The target was a DUF6841 domain-containing protein from Sphaerotilaceae.

Target sequence: MSLQEVQHFFERYEAAFNALDGDAVADLWHSPSGIAHDHDGVGAVTWWADEAPMRANHLALCDIYRKAGFHRTVGRLVDHHDLGLNQSTALMDWTIERQDGSTLQRFHTHYHLMRGAAGPKVLMCAAYEENIAEMKNHAAE

Starting nanobody, numbered sequentially along the chain like the target: QVQLQESGGGLVQAGGSLRLSCAASGSFFSGATMGWYRQAPGKQREFVAISQDGSTEYAGSVKGRFTISRDNAKNTVYLQMNSLEPEDTAVYYCNVRIFFLGYWGQGTQVTVSA

Here is the predicted structure of the unmutated complex.
Amino acid sequence: MSLQEVQHFFERYEAAFNALDGDAVADLWHSPSGIAHDHDGVGAVTWWADEAPMRANHLALCDIYRKAGFHRTVGRLVDHHDLGLNQSTALMDWTIERQDGSTLQRFHTHYHLMRGAAGPKVLMCAAYEENIAEMKNHAAE
Amino acid sequence: QVQLQESGGGLVQAGGSLRLSCAASGSFFSGATMGWYRQAPGKQREFVAISQDGSTEYAGSVKGRFTISRDNAKNTVYLQMNSLEPEDTAVYYCNVRIFFLGYWGQGTQVTVSA
Repeated sequence: MSLQEVQHFFERYEAAFNALDGDAVADLWHSPSGIAHDHDGVGAVTWWADEAPMRANHLALCDIYRKAGFHRTVGRLVDHHDLGLNQSTALMDWTIERQDGSTLQRFHTHYHLMRGAAGPKVLMCAAYEENIAEMKNHAAE
Repeated sequence: QVQLQESGGGLVQAGGSLRLSCAASGSFFSGATMGWYRQAPGKQREFVAISQDGSTEYAGSVKGRFTISRDNAKNTVYLQMNSLEPEDTAVYYCNVRIFFLGYWGQGTQVTVSA
């Protein structure tokens, strides 16, 4: 997939999250699809074989953000790799802000995008959140 | 805020059974991954069982003896532990994952005596 297609996809993805519209977010994910991450030194994979649980997870994520004081998110495309006609990888840097402008969360997500009959969607991602103590150490530089 | 409350640990003789429960409070969890991990003294925390999207996965050492199940209406995951062995002695931790957000319980002690 081209850079322009990847940029357009993440504009839609960002808009869906900014609305905290879990259904709109889920519409941008494949069925099946999944997420991999490393949590407290334990590697984990969540794989949704079916559409309904994948959708429920994105609804739950948006509900958590709403209750945590999510105001807006800004995504920056850090890198992408064209994997032929219908696939690409992308590295995104996400910043989530509270209403007062403070950072609620910042994280990186690596995406595998695949274009199917309904357009480009996320097949798999790897995401992580930087440790607050680790961020303080790095910020001192 | 997601909070996890574990229960059902205790002391049991080898060959016995225990049922662990973990109640999650906060958000809607039917799409979440819910599971059990354990940590013996001086060892790293290890995978026991996971439930996601109507499927289950078990560590090889517990397969056939342990059963994970969930009640989405109660936001609760269970671990039925049968044919317990002294090697199953550990603190058992509940884990819930929503996207990349992970939550751990405080743990419940399971002690299996010979």

Every structure, and every gain, loss or lack of change in binding, was computed rather than measured.

Q52W, in the binder's CDR2, had a roughly neutral predicted influence on binding. Glutamine had hydrogen-bonded to the backbone of target W47, on a strand, and tryptophan kept that bond while also resting against the residue. The extra contact brought no clear benefit, so the starting design remained the reference, the best design so far.

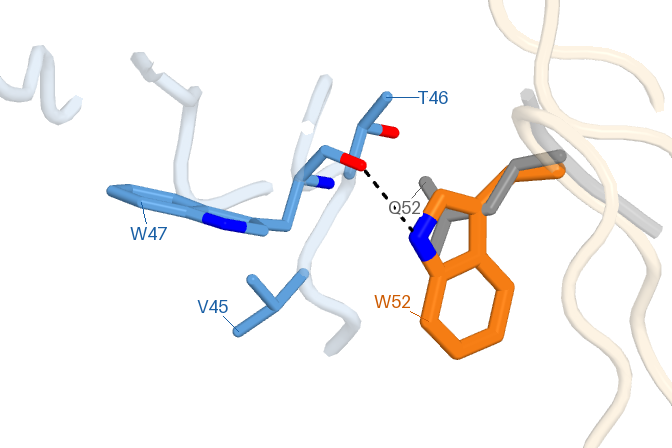
Q52W beside target V45, T46 and W47, with the old side chain in gray, the new one in orange and target residues in blue. Each close-up shows one of several predicted models, with close polar atoms joined by dashes; some don't hold up in repeat predictions, and the text doesn't count them.

Predicted affinity following G102S, in CDR3, turned out lower. Glycine had only grazed target H39, whereas serine sat against it. Next door, binder L101 lost target L61 and met M135 instead, and binder R97 lost target A44. Adding a side chain may have nudged the loop out of a better fit.

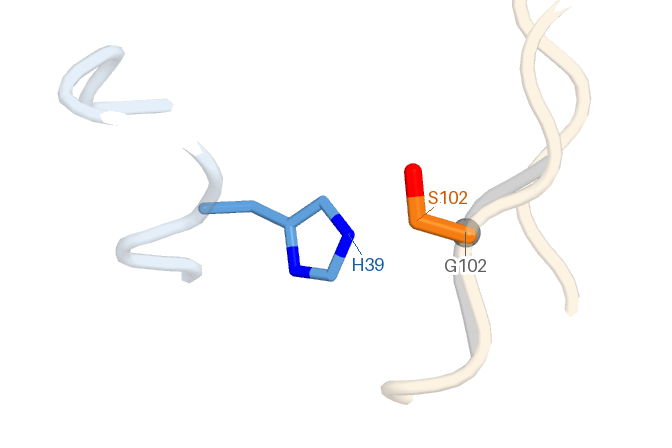
G102S next to target H39.

The F100Q variant's modelled grip on the target was looser than before. This CDR3 phenylalanine had lain against target H37, Q105, F107 and A127. Glutamine kept F107 and A127, reached E130 and hydrogen-bonded to Y65, but gave up H37 and Q105. The polar bond apparently could not replace a flat, nonpolar ring among these strand residues.

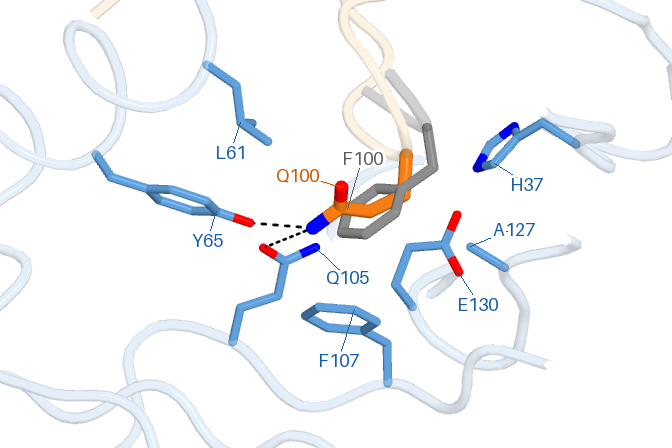
F100Q among target H37, L61, Y65, Q105, F107, A127 and E130.

T33D, in CDR1, produced tighter predicted binding than the reference. Aspartate preserved threonine's hydrogen bond to target T46 and also nestled against that residue. A carboxylate is a strong hydrogen-bond acceptor, which may suit this polar spot. Elsewhere, binder R97 traded target A44 for H39, and binder S27 lost its bond to target D63. T33D was carried forward in the new reference.

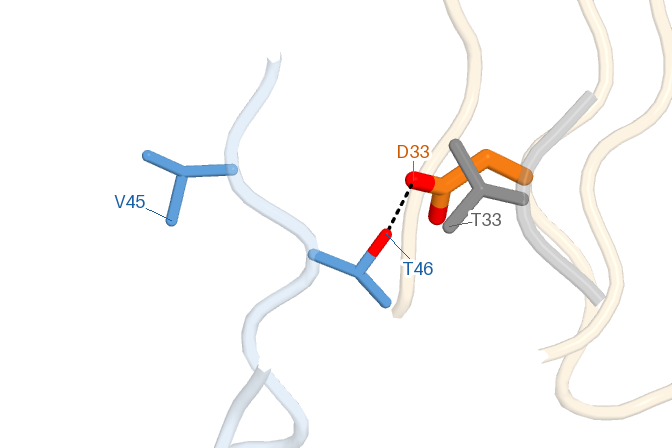
T33D beside target V45 and T46.

F28V, also in CDR1, was predicted to disfavor binding. Phenylalanine had covered target L59, A60 and D63, while valine made no lasting contact, probably because it was too short to reach. Binder S27 regained its bond to target D63 and binder Q1 met target K67, but these did not make up the difference.

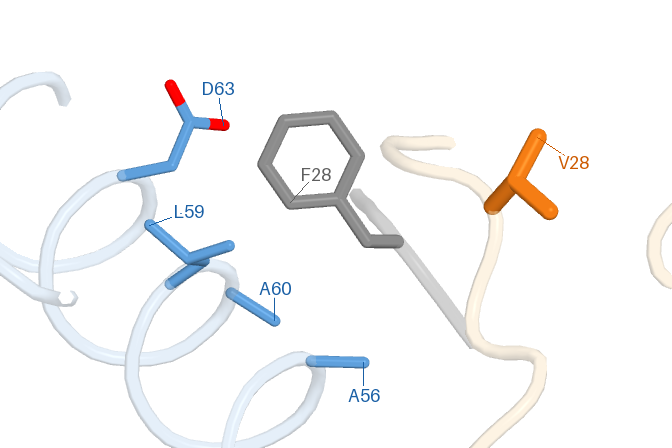
F28V near target A56, L59, A60 and D63.

Computed affinity following A32K+R97N, in CDR1 and CDR3, came out lower. Alanine had brushed target N57, and lysine found no consistent partner. Arginine had lain against target H37 and H39; asparagine lost H37 but hydrogen-bonded to H39 and, through its backbone, to N57. Binder D33 also gained a bond to target N57. Added hydrogen bonds were thus no guarantee of improvement, although neither mutation could be blamed individually.

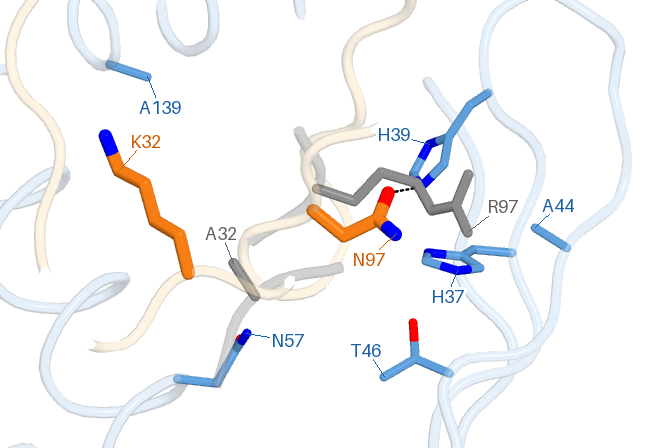
A32K+R97N with target H37, H39, A44, T46, N57 and A139.

The F28L variant was expected to hold the target more loosely than the reference did. Leucine only skimmed target A60, where phenylalanine had spanned L59, A60 and D63. Binder S27 again recovered its bond to target D63, and binder R97 regained target A44. Together with the valine result, this suggested that being nonpolar was not enough and that the ring's size or shape mattered.

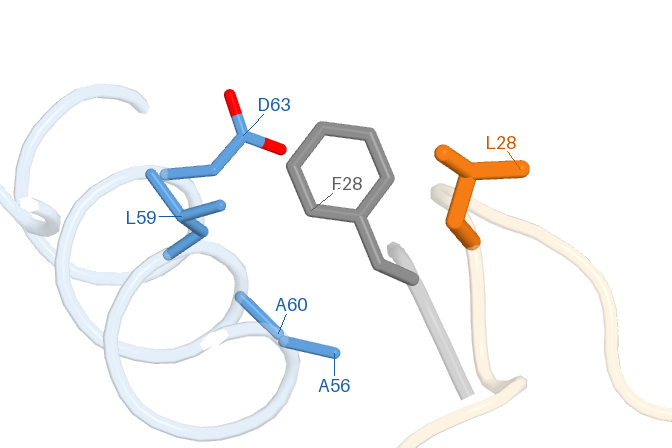
F28L near target A56, L59, A60 and D63.

I98Y, in CDR3, gave far looser predicted binding. Isoleucine had fitted against A60 and I64 on the target's helix. With tyrosine, the binder could not be placed reliably, so there were no new contacts to interpret. One plausible reading is that a long ring with a polar tip did not fit this close, nonpolar seat.

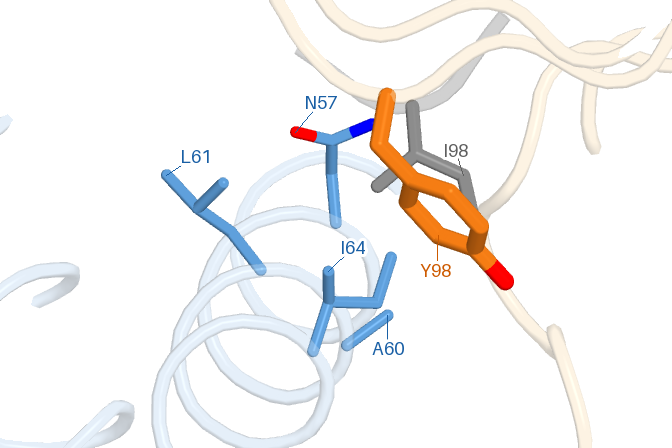
I98Y with target N57, A60, L61 and I64.

D53M, in CDR2, had little predicted influence on binding. Aspartate had touched target P53 and hydrogen-bonded to the backbone of A49 and D50, at the price of lying near D50's negative charge. Methionine shed both the bonds and the repulsion, settling against target P53 and A56. These effects may have roughly cancelled, and the reference was unchanged.

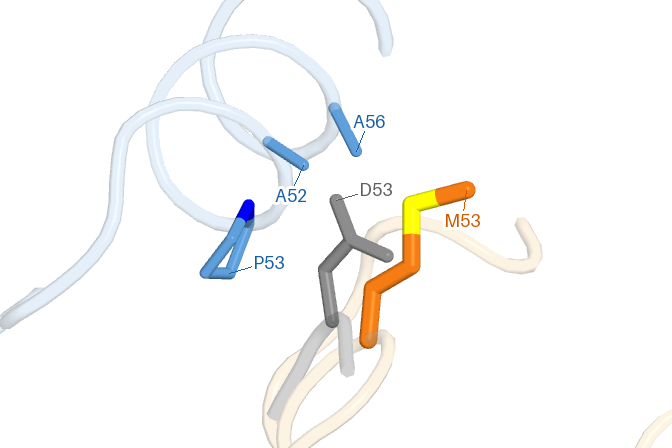
D53M near target A52, P53 and A56, with the old binder laid onto the new pose.

Predicted affinity following L101V, in CDR3, turned out much lower. Leucine had pressed against the helical target residues L61 and I64. Valine lost I64 and made only glancing contact with L61, M135 and K136. It is a carbon shorter and branches closer to the backbone, so it probably could not bridge this hydrophobic patch.

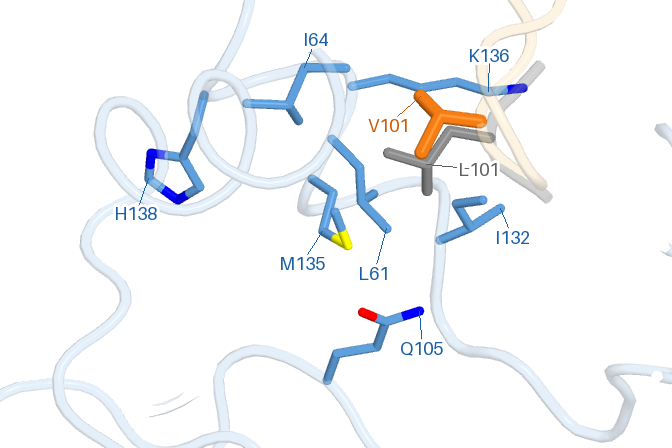
L101V with target L61, I64, Q105, I132, M135, K136 and H138.

The G26S variant's computed grip was looser than the reference's. This CDR1 glycine had lightly touched target D63 and K67, serine kept no regular contact, and binder R97 lost target H39. Such small changes did not readily explain the decline. Glycine may have allowed a backbone shape that serine adopts less easily.

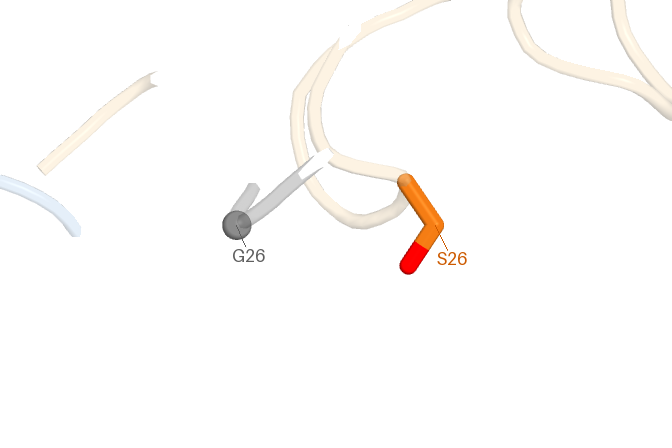
G26S, with the old binder laid onto the new pose and no target residue close enough to be drawn.

F99V, in CDR3, produced tighter modelled binding than the reference. Phenylalanine had contacted target W29, I35, W48, H58 and L61. Valine gave up the tryptophans but kept the others, preserved the backbone hydrogen bond to target N57 and rested against that residue too. Binder D33 gained a bond to N57, while binder R97 lost target H39. The smaller side chain may have let the loops seat more comfortably. The reference now carried T33D+F99V.

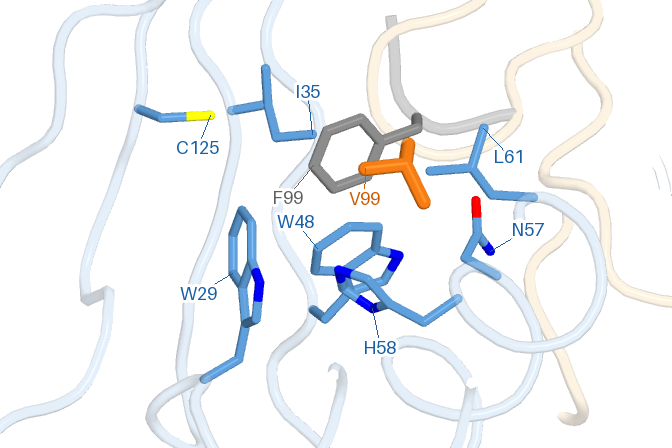
F99V among target W29, I35, W48, N57, H58, L61 and C125.

D53V+R97F, in CDR2 and CDR3, was predicted to favor binding. In this reference, aspartate had touched target P53, and valine extended that contact to A56. Arginine had lain against target H37, and phenylalanine covered both H37 and A44. Each mutation replaced a charged side chain with a nonpolar one, which plausibly suited these surfaces. Neither was tested alone, so the credit belonged to the pair, and both joined the reference.

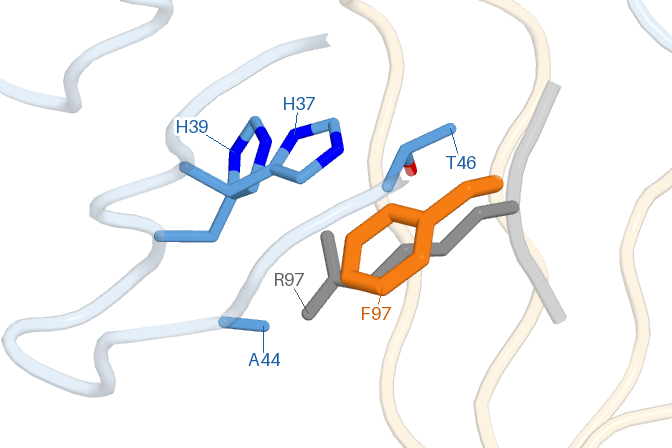
R97F beside target H37, H39, A44 and T46.

Modelled affinity following F28N proved lower. By now this CDR1 phenylalanine had no persistent target contact, and asparagine only grazed target A60, so direct contacts did not explain the loss. However, binder D33 exchanged its bonds to target W48 and N57 for one to T46, binder Y37 lost target A44, and binder V2 and S27 met target I64. The ring may therefore have helped position CDR1, a role that could also fit the valine and leucine results.

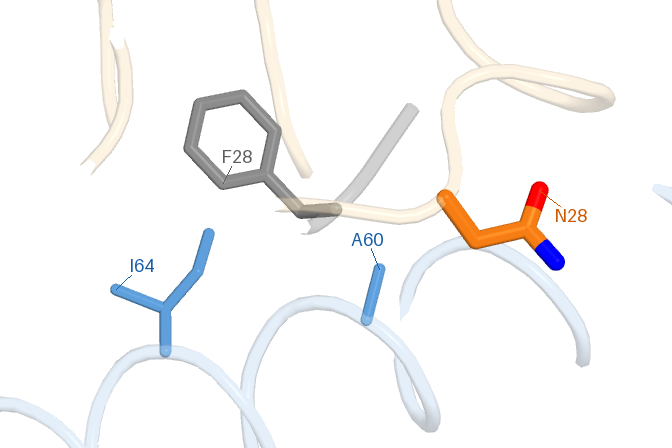
F28N near target A60 and I64.

The D33S variant's predicted grip was far looser than before. Aspartate had been hydrogen-bonded to target W48 and N57, linking CDR1 to both a strand and a helix. Serine lost those bonds and merely brushed target T46. Like the original threonine, it offered a short hydroxyl side chain, which probably lacked the carboxylate's reach and strength as an acceptor.

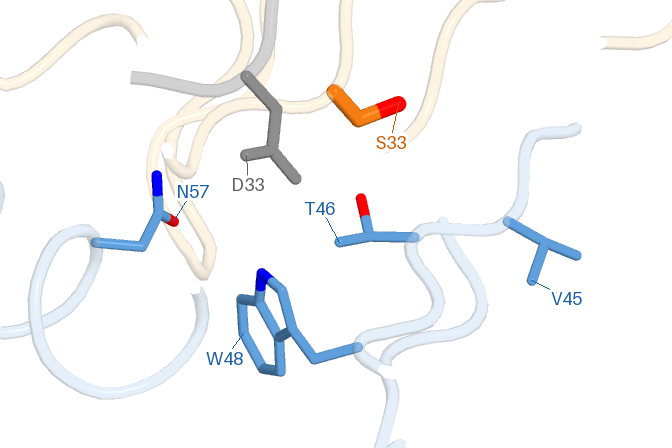
D33S with target V45, T46, W48 and N57.

S27R, in CDR1, produced about the same computed binding as the reference. Serine had just reached target K67, and arginine made similarly faint contact with target I64 and E141. No salt bridge appeared, consistent with a peripheral position, and the mutation was not kept.

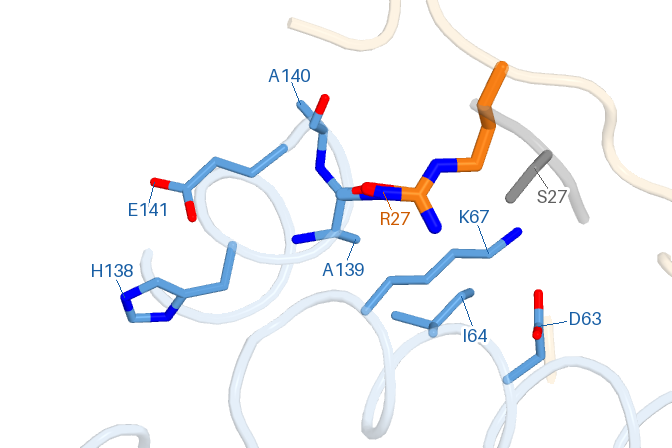
S27R near target D63, I64, K67, H138, A139, A140 and E141.

The best design overall was T33D+D53V+R97F+F99V. It was predicted to bind far better than the starting nanobody, with a confidently modelled interface.

Final sequence: QVQLQESGGGLVQAGGSLRLSCAASGSFFSGADMGWYRQAPGKQREFVAISQVGSTEYAGSVKGRFTISRDNAKNTVYLQMNSLEPEDTAVYYCNVFIVFLGYWGQGTQVTVSA

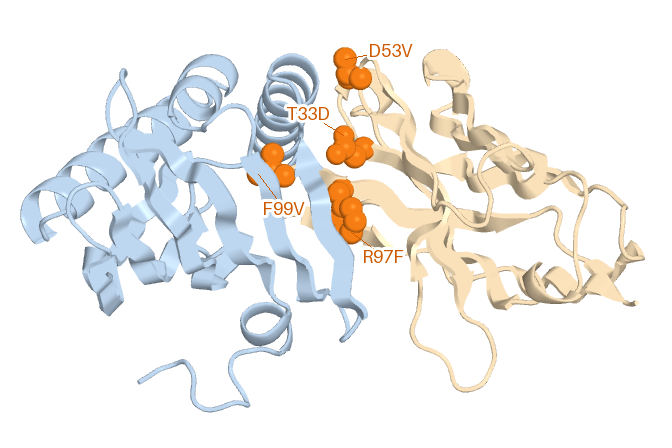
The whole final complex, with the target in pale blue, the binder in pale orange and side chains that differ from the start as orange spheres.

Taken together, the predictions favored a nonpolar CDR3 sized to fit the target's helix and neighboring strands. Binder I98 and L101 covered the helical patch of A60, L61 and I64, where tyrosine at 98 or valine at 101 carried a large predicted cost. Position 99 did better with a compact valine against target I35, N57, H58 and L61, its backbone bonded to N57. Position 100 preferred phenylalanine to glutamine, and finished against target L61, Y65 and F107. Binder F97 against target H37 and A44, and binder V53 against target P53 and A56, were favored as a pair.

The main polar preference was for aspartate at binder position 33, bonded to target W48 and N57. The backbone of binder G31 also bonded to N57, and binder Q52 to the backbone of target W47, while framework residues Y37, R45 and W104 rested around target V42 and A44. The substitutions tried singly at binder positions 27, 52 and 53 made little difference. The predictions argued against shrinking F28, replacing G26 or G102 with serine, putting a hydroxyl side chain at 33, and combining A32K with R97N.